# Nanobody mutations against a LytTr DNA-binding domain

The target was a LytTr DNA-binding domain-containing protein from Spirosomataceae bacterium TFI 002, possibly a single domain of it.

Target sequence: MKENINITEIMYLEADANYTILHFKSGEKIISGYHLAYHEQQLAEQILLVRPNRKYAVNIDFISECKQDVLRVNQLKIPISRRRKETVRILISKYQVA

The binder was a nanobody (VHH) of 116 residues, numbered sequentially rather than by an antibody scheme.

Starting sequence: QVQLQESGGGLVQPGGSLRLSCAASGDISSFRIMGWYRQSPGKQRELVATIFSRRTGDHVYSVKGRFTISRENAKNAWYLQMNSLKPEDTGVYYCHAESYSFDESWGQGTQVTVSS

The site spanned two helical stretches of the target, A37 to E45 and R83 to Y95, and loop residues from L48 to R54. Nothing was measured in the lab: all structures and outcomes were computed. Each mutant was built on, and compared with, the best design so far, called the reference. Mutations always refer to the binder.

## 1. R54I + E98Q

In silico, the affinity of R54I + E98Q fell far below that of the starting design. Binder R54 in CDR2 had rested against target A44, and binder E98 in CDR3 had formed a salt bridge with target R84. Glutamine lacks the charge for that bridge, but the mutant could not be placed reliably, so the cause remained uncertain.

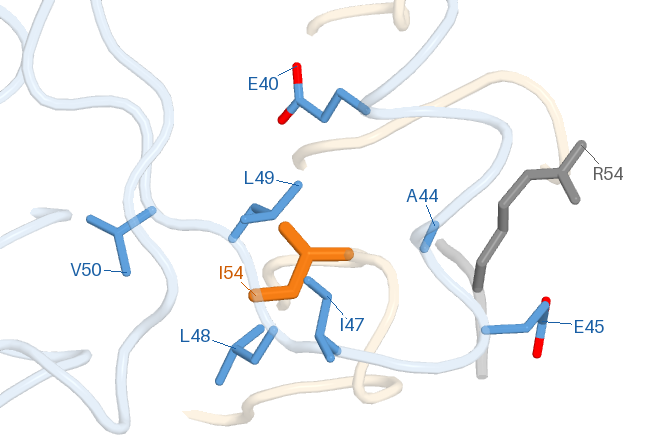
R54I laid onto the earlier pose near target A44 and E45, with the old side chain gray, the new one orange and target residues blue. Each close-up shows one of several predicted models, with close polar atoms joined by dashes; only those that persist from model to model count as bonds in the text.

## 2. R54N + F102Y

R54N + F102Y was predicted to weaken binding greatly. Binder F102 in CDR3 had lain against target R51, N53, R54 and R84. Tyrosine added a hydroxyl there, while asparagine shortened the side chain facing target A44. No dependable pose emerged to show which mattered.

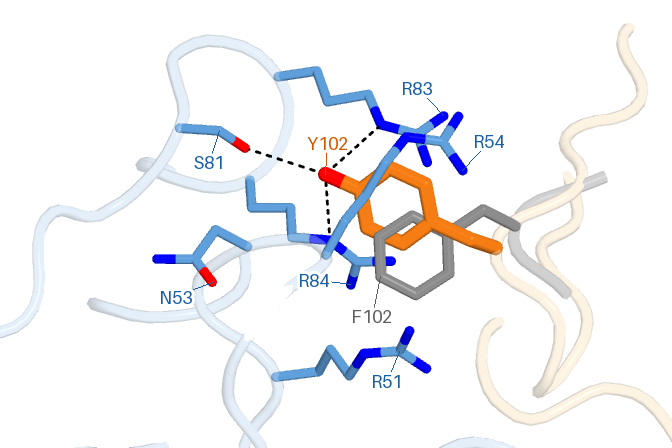
F102Y beside target R51, N53, R54 and R84.

## 3. F52P + F102L

Judged against the reference, F52P + F102L had a firmer predicted hold. In CDR2, proline kept the contacts with target L48 and L91 and added Y95. Leucine gave up target N53 but stayed against R51, R54 and R84, whose long aliphatic stems can accommodate a nonpolar partner. Binder I33 also reached target L91, and binder R32 hydrogen-bonded to the target L49 backbone. Neither aromatic ring seemed essential, and this pair became the reference.

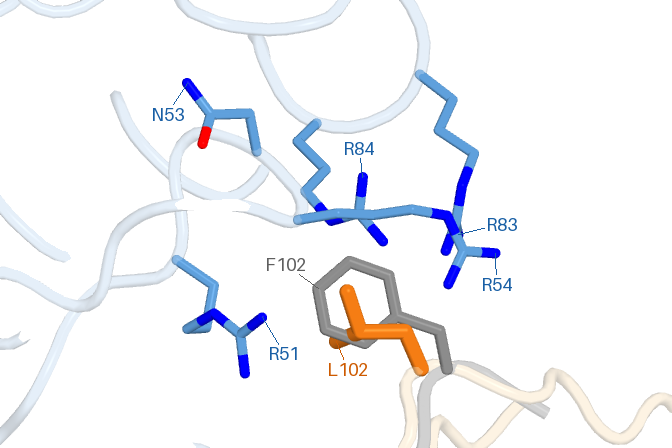
F102L among target R51, N53, R54 and R84.

## 4. I51S + L102I

When I51S + L102I was introduced, modelled binding was much weaker. Binder I51 in CDR2 had only grazed target Y95, and serine made no lasting contact. Isoleucine at 102 retained target R54 but lost R51 and R84, suggesting that branching close to the backbone fitted poorly among these arginines.

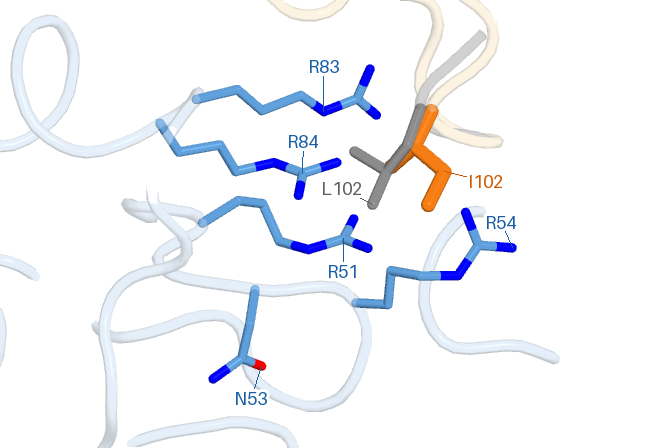
L102I beside target R51, R54 and R84.

## 5. I51F + E98L

With I51F + E98L, computed affinity fell. Binder E98 had been bridging to target R83 and R84, which leucine cannot do. The nanobody adopted a different pose, with its L98 against target Y95 and its F51 against target E45. Losing the charge pairing may have allowed the shift.

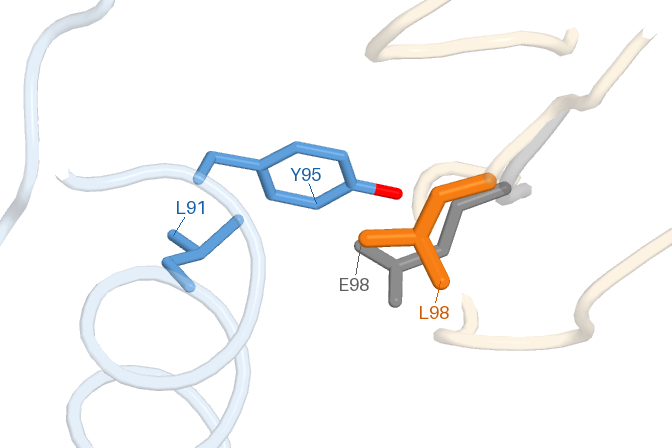
E98L near target L91 and Y95, with the old binder laid onto the new pose.

## 6. E98D + Y100F

In silico, the affinity of E98D + Y100F declined relative to the reference. Aspartate kept the charge but, being shorter, apparently could not reach target R83 and R84. In CDR3, F100 retained target E40 and Q41 and exchanged A37 for A44. Binder L102 also lost target R84, loosening the loop's contact with that arginine further.

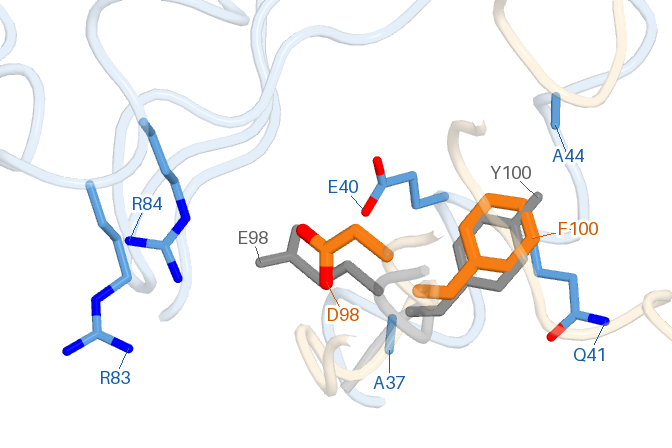
Y100F and E98D with target A37, E40, Q41, A44, R83 and R84.

## 7. P52R + T56P

P52R + T56P was predicted to weaken binding sharply. Binder P52 had sat against target L48, L91 and Y95, while binder T56 in CDR2 had no stable contact. A long, charged arginine plausibly suited that hydrophobic patch poorly, though no reliable pose was available to check this.

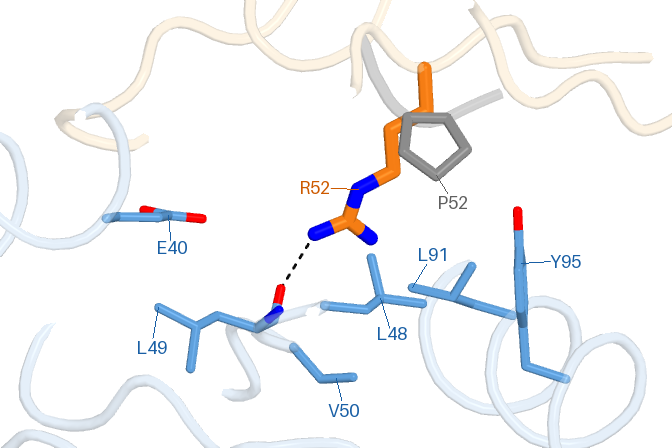
P52R near target L48, L91 and Y95.

## 8. F31I + T56P

Against the reference, F31I + T56P showed a firmer modelled hold. Position 31 in CDR1 made no persistent contact before or after. Unlike threonine, P56 rested against target E45, and its ring may have steadied CDR2. Binder Y61 gained target I90 and binder Y100 gained target A44, although binder R54 lost a salt bridge to target E45 and binder R32 its bond to target L49.

This mutant became the reference. Its tolerance of T56P pointed to P52R as the likelier problem in mutant 7.

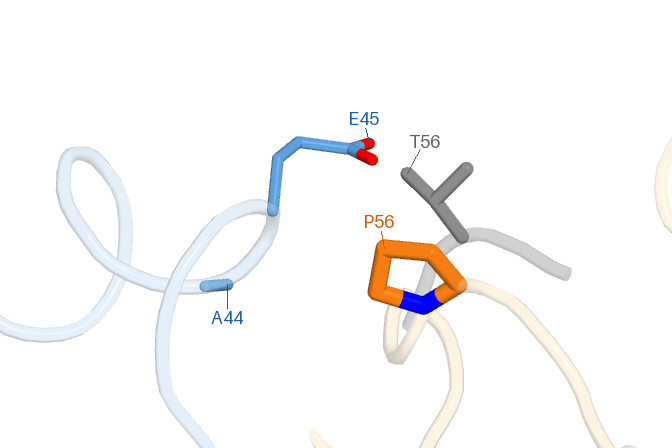
T56P beside target A44 and E45.

## 9. D58N + Y100H

Introducing D58N + Y100H left predicted binding far weaker. Position 58 in CDR2 only brushed target Y95 with either residue. Histidine at 100 kept target A37, E40 and Q41 and made a backbone hydrogen bond with R51, but lost A44. Binder P56 also left target E45. New polar contacts elsewhere apparently did not compensate.

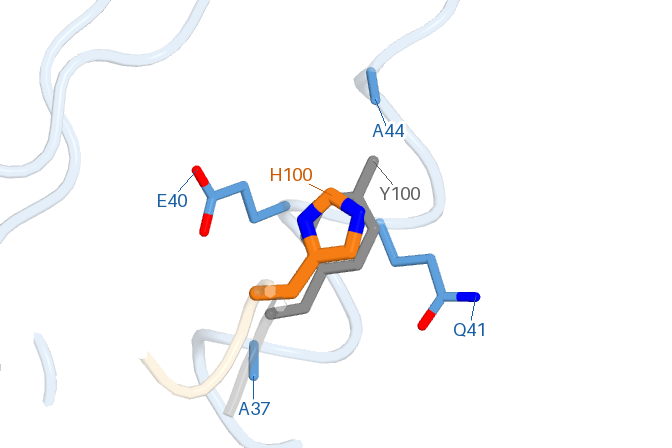
Y100H against target A37, E40, Q41 and A44.

## 10. P52F + Y100H

With P52F + Y100H, computed affinity dropped steeply. The restored phenylalanine kept proline's partners and added target L49 and a backbone hydrogen bond with Y95. H100 again gained the bond to target R51 and lost A44. Two large losses sharing Y100H suggested that the smaller, more polar ring covered this helix less well than tyrosine, though it was never tested alone.

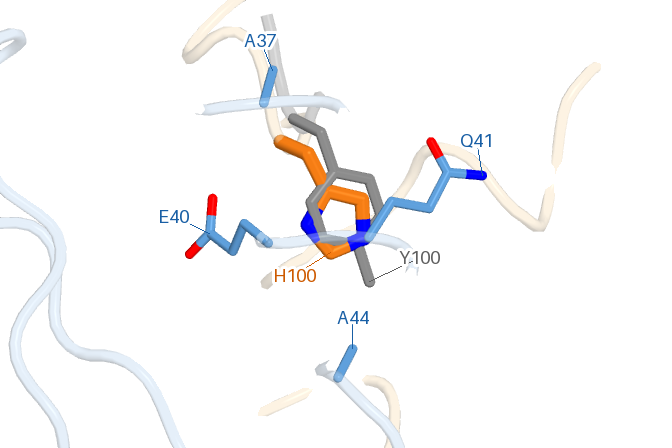
Y100H with target A37, E40, Q41 and A44.

## 11. I51Y + L102I

In silico, I51Y + L102I bound far less well than the reference. Tyrosine added bulk at a position that had scarcely met target Y95, and isoleucine replaced the leucine lying against target R51, R54 and R84. No trustworthy pose resulted. The outcome echoed mutant 4, but both also altered position 51, so the blame could not be divided.

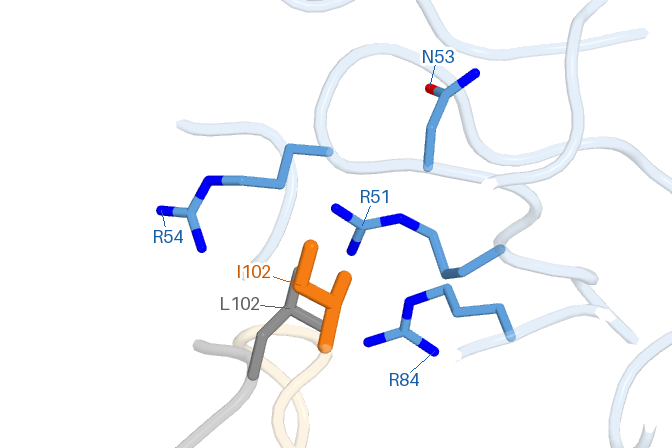
L102I near target R51, N53, R54 and R84.

## 12. I33W + P56V

I33W + P56V was predicted to weaken binding substantially. Tryptophan in CDR1 still met target L91, and valine extended position 56's contacts from target E45 to A44, I47 and L48. However, binder P52 lost target L48 and L91, and binder T50 lost target I90. The bulky indole or the loss of proline's rigidity may have displaced CDR2 from the hydrophobic patch.

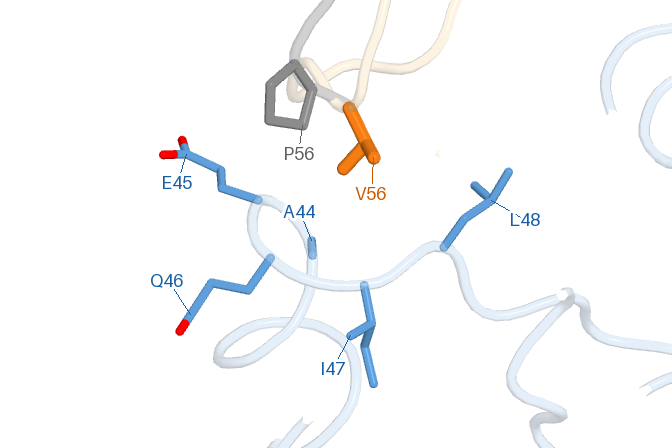
P56V along target A44, E45, I47 and L48.

## 13. R32H + E98L

Compared with the reference, R32H + E98L had a far looser predicted hold. Binder R32 in CDR1 had lain against target E40 and R51 and formed a salt bridge with E40, despite the like charge of target R84 nearby. Mostly neutral histidine and nonpolar leucine would forfeit both that bridge and the one from binder E98 to target R84. This was a plausible cause, but the pose was too uncertain to confirm it.

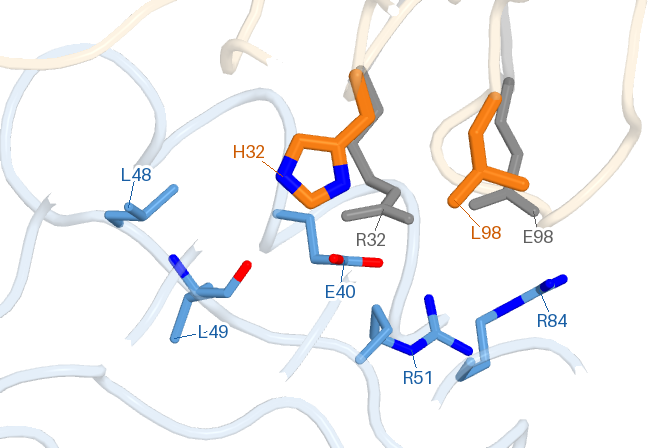
R32H and E98L near target E40, R51 and R84.

## 14. P52I + R55W

When P52I + R55W was introduced, modelled binding was severely weakened. Isoleucine kept target L91 but lost L48 and Y95. Binder R55 in CDR2 had touched target L48 and Y95, whereas tryptophan lay along E45 to L48. Binder I33, T50 and Y61 also lost contacts with the target's last helix, suggesting that the nanobody had pulled away from it.

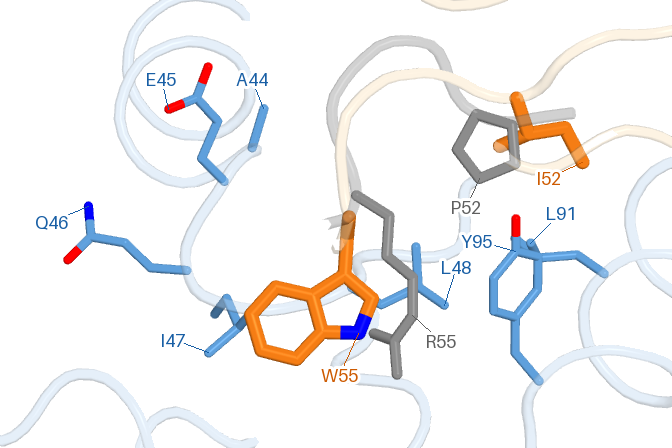
R55W and P52I with target E45 to L48, L91 and Y95.

## 15. T50A + R55M

With T50A + R55M, computed affinity held about steady, and the reference was retained. Methionine preserved arginine's contacts with target L48 and Y95, implying that position 55 did not need a charge. In CDR2, T50 had rested on target T87 and I90, while alanine only skimmed I90 and Y95. Either both mutations were mild or they offset each other.

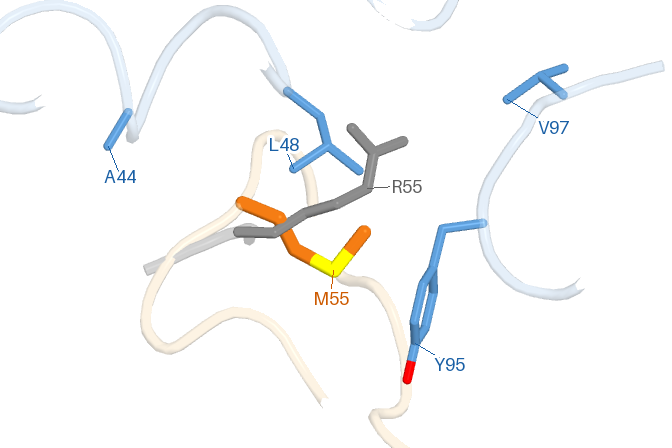
R55M beside target L48 and Y95.

## 16. R55Y + D58Y

In silico, the affinity of R55Y + D58Y was on par with the reference, which stayed in place. Y55 kept target L48 and Y95 and added Q46 and I47, while Y58 lost aspartate's faint contact with target Y95. Position 55 evidently had room for a ring, but the wider contact brought no net gain.

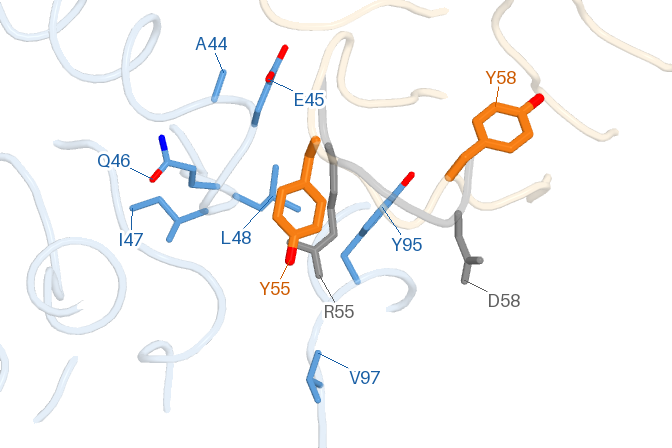
R55Y and D58Y near target Q46, I47, L48 and Y95.

## 17. I33V + Y100E

I33V + Y100E was predicted to weaken binding greatly. The shorter valine hardly reached target L91. Like histidine, glutamate at 100 made a backbone hydrogen bond with target R51 and lost A44, and it also placed a negative charge beside target E40. Thinner packing and charge repulsion could both have contributed.

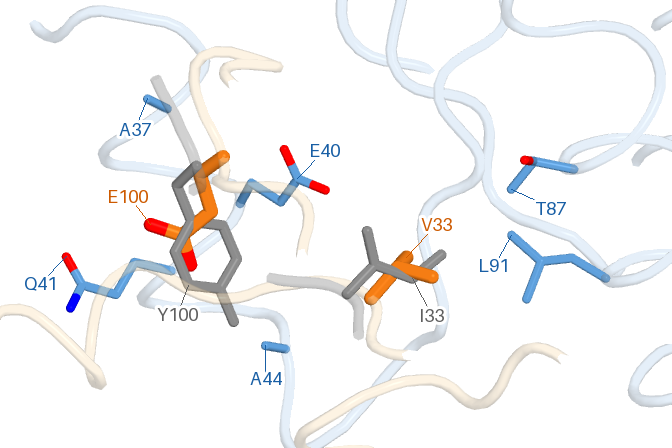
Y100E and I33V with target A37, E40, Q41, A44 and L91.

## 18. I33L + R55V

Judged against the reference, I33L + R55V had a firmer predicted hold. Leucine kept the contact with target L91, and valine kept target L48 while giving up Y95. Binder H59 now rested on target Y95, binder T50 moved from target I90 to L91, and binder R32 regained its bond to the target L49 backbone. These aliphatic side chains may have let their neighbours settle better on the hydrophobic patch. The pair was carried forward as the reference.

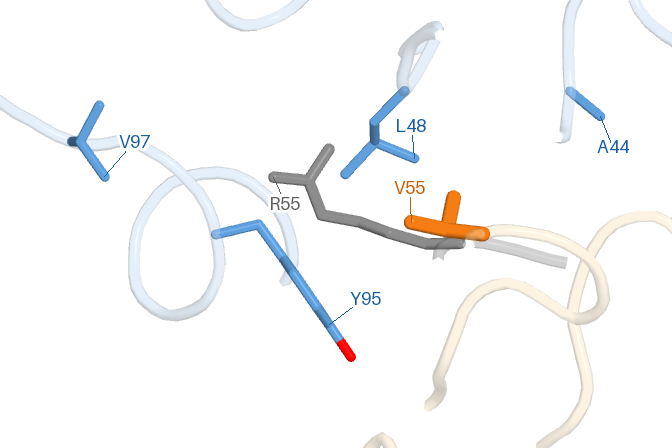
R55V beside target L48 and Y95.

## 19. R54Y + P56F

Once R54Y + P56F was introduced, modelled binding was weaker. Binder R54 had touched target A44 and formed a salt bridge with E45. Tyrosine touched both but could not pair charges, and F56 only grazed target E45, where proline had sat closely. Binder V55 also traded target L48 for Y95. Aromatic bulk appeared to be a poor substitute here.

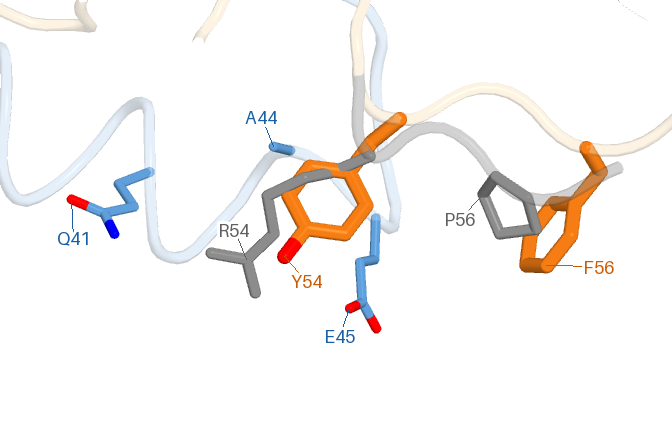
R54Y and P56F near target Q41, A44 and E45.

## The best design

Mutant 18 was the best overall, with a confidently modelled interface and far stronger predicted binding than the start. It carried F31I + I33L + F52P + R55V + T56P + F102L. These arrived in pairs, so none could be credited individually.

Final sequence: QVQLQESGGGLVQPGGSLRLSCAASGDISSIRLMGWYRQSPGKQRELVATIPSRVPGDHVYSVKGRFTISRENAKNAWYLQMNSLKPEDTGVYYCHAESYSLDESWGQGTQVTVSS

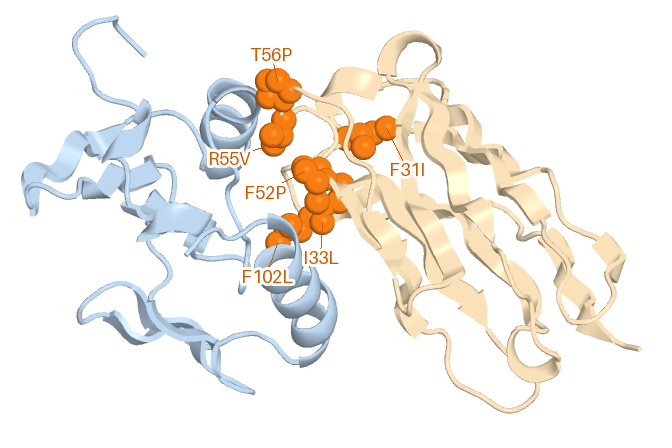
The final complex, with the target pale blue, the binder pale orange and side chains that differ from the start as orange spheres.

## What the target wanted

The predictions favored compact nonpolar side chains on the target's hydrophobic patch: binder L33 against L91, P52 against L48 and Y95, and V55 against L48. Binder H59 and framework residues L47 and Y61 extended the contact along the target's last helix. Position 55 was fairly permissive, also accepting methionine and tyrosine.

Around that patch, they favored complementary charges with long reach: binder R32 for target E40, binder R54 for target E45 and binder E98 for target R84. They also preferred proline at 56 beside target E45, tyrosine at 100 across target A37, E40, Q41 and A44, and leucine at 102 among target R51, R54 and R84.

With the caveat that every mutation had a partner, the predictions argued against shortening or neutralizing E98, replacing R32, R54, Y100 or I51, and using tryptophan or valine at 33, arginine at 52 or isoleucine at 102. Extra contacts at one position often accompanied weaker predicted binding when established ones were lost elsewhere.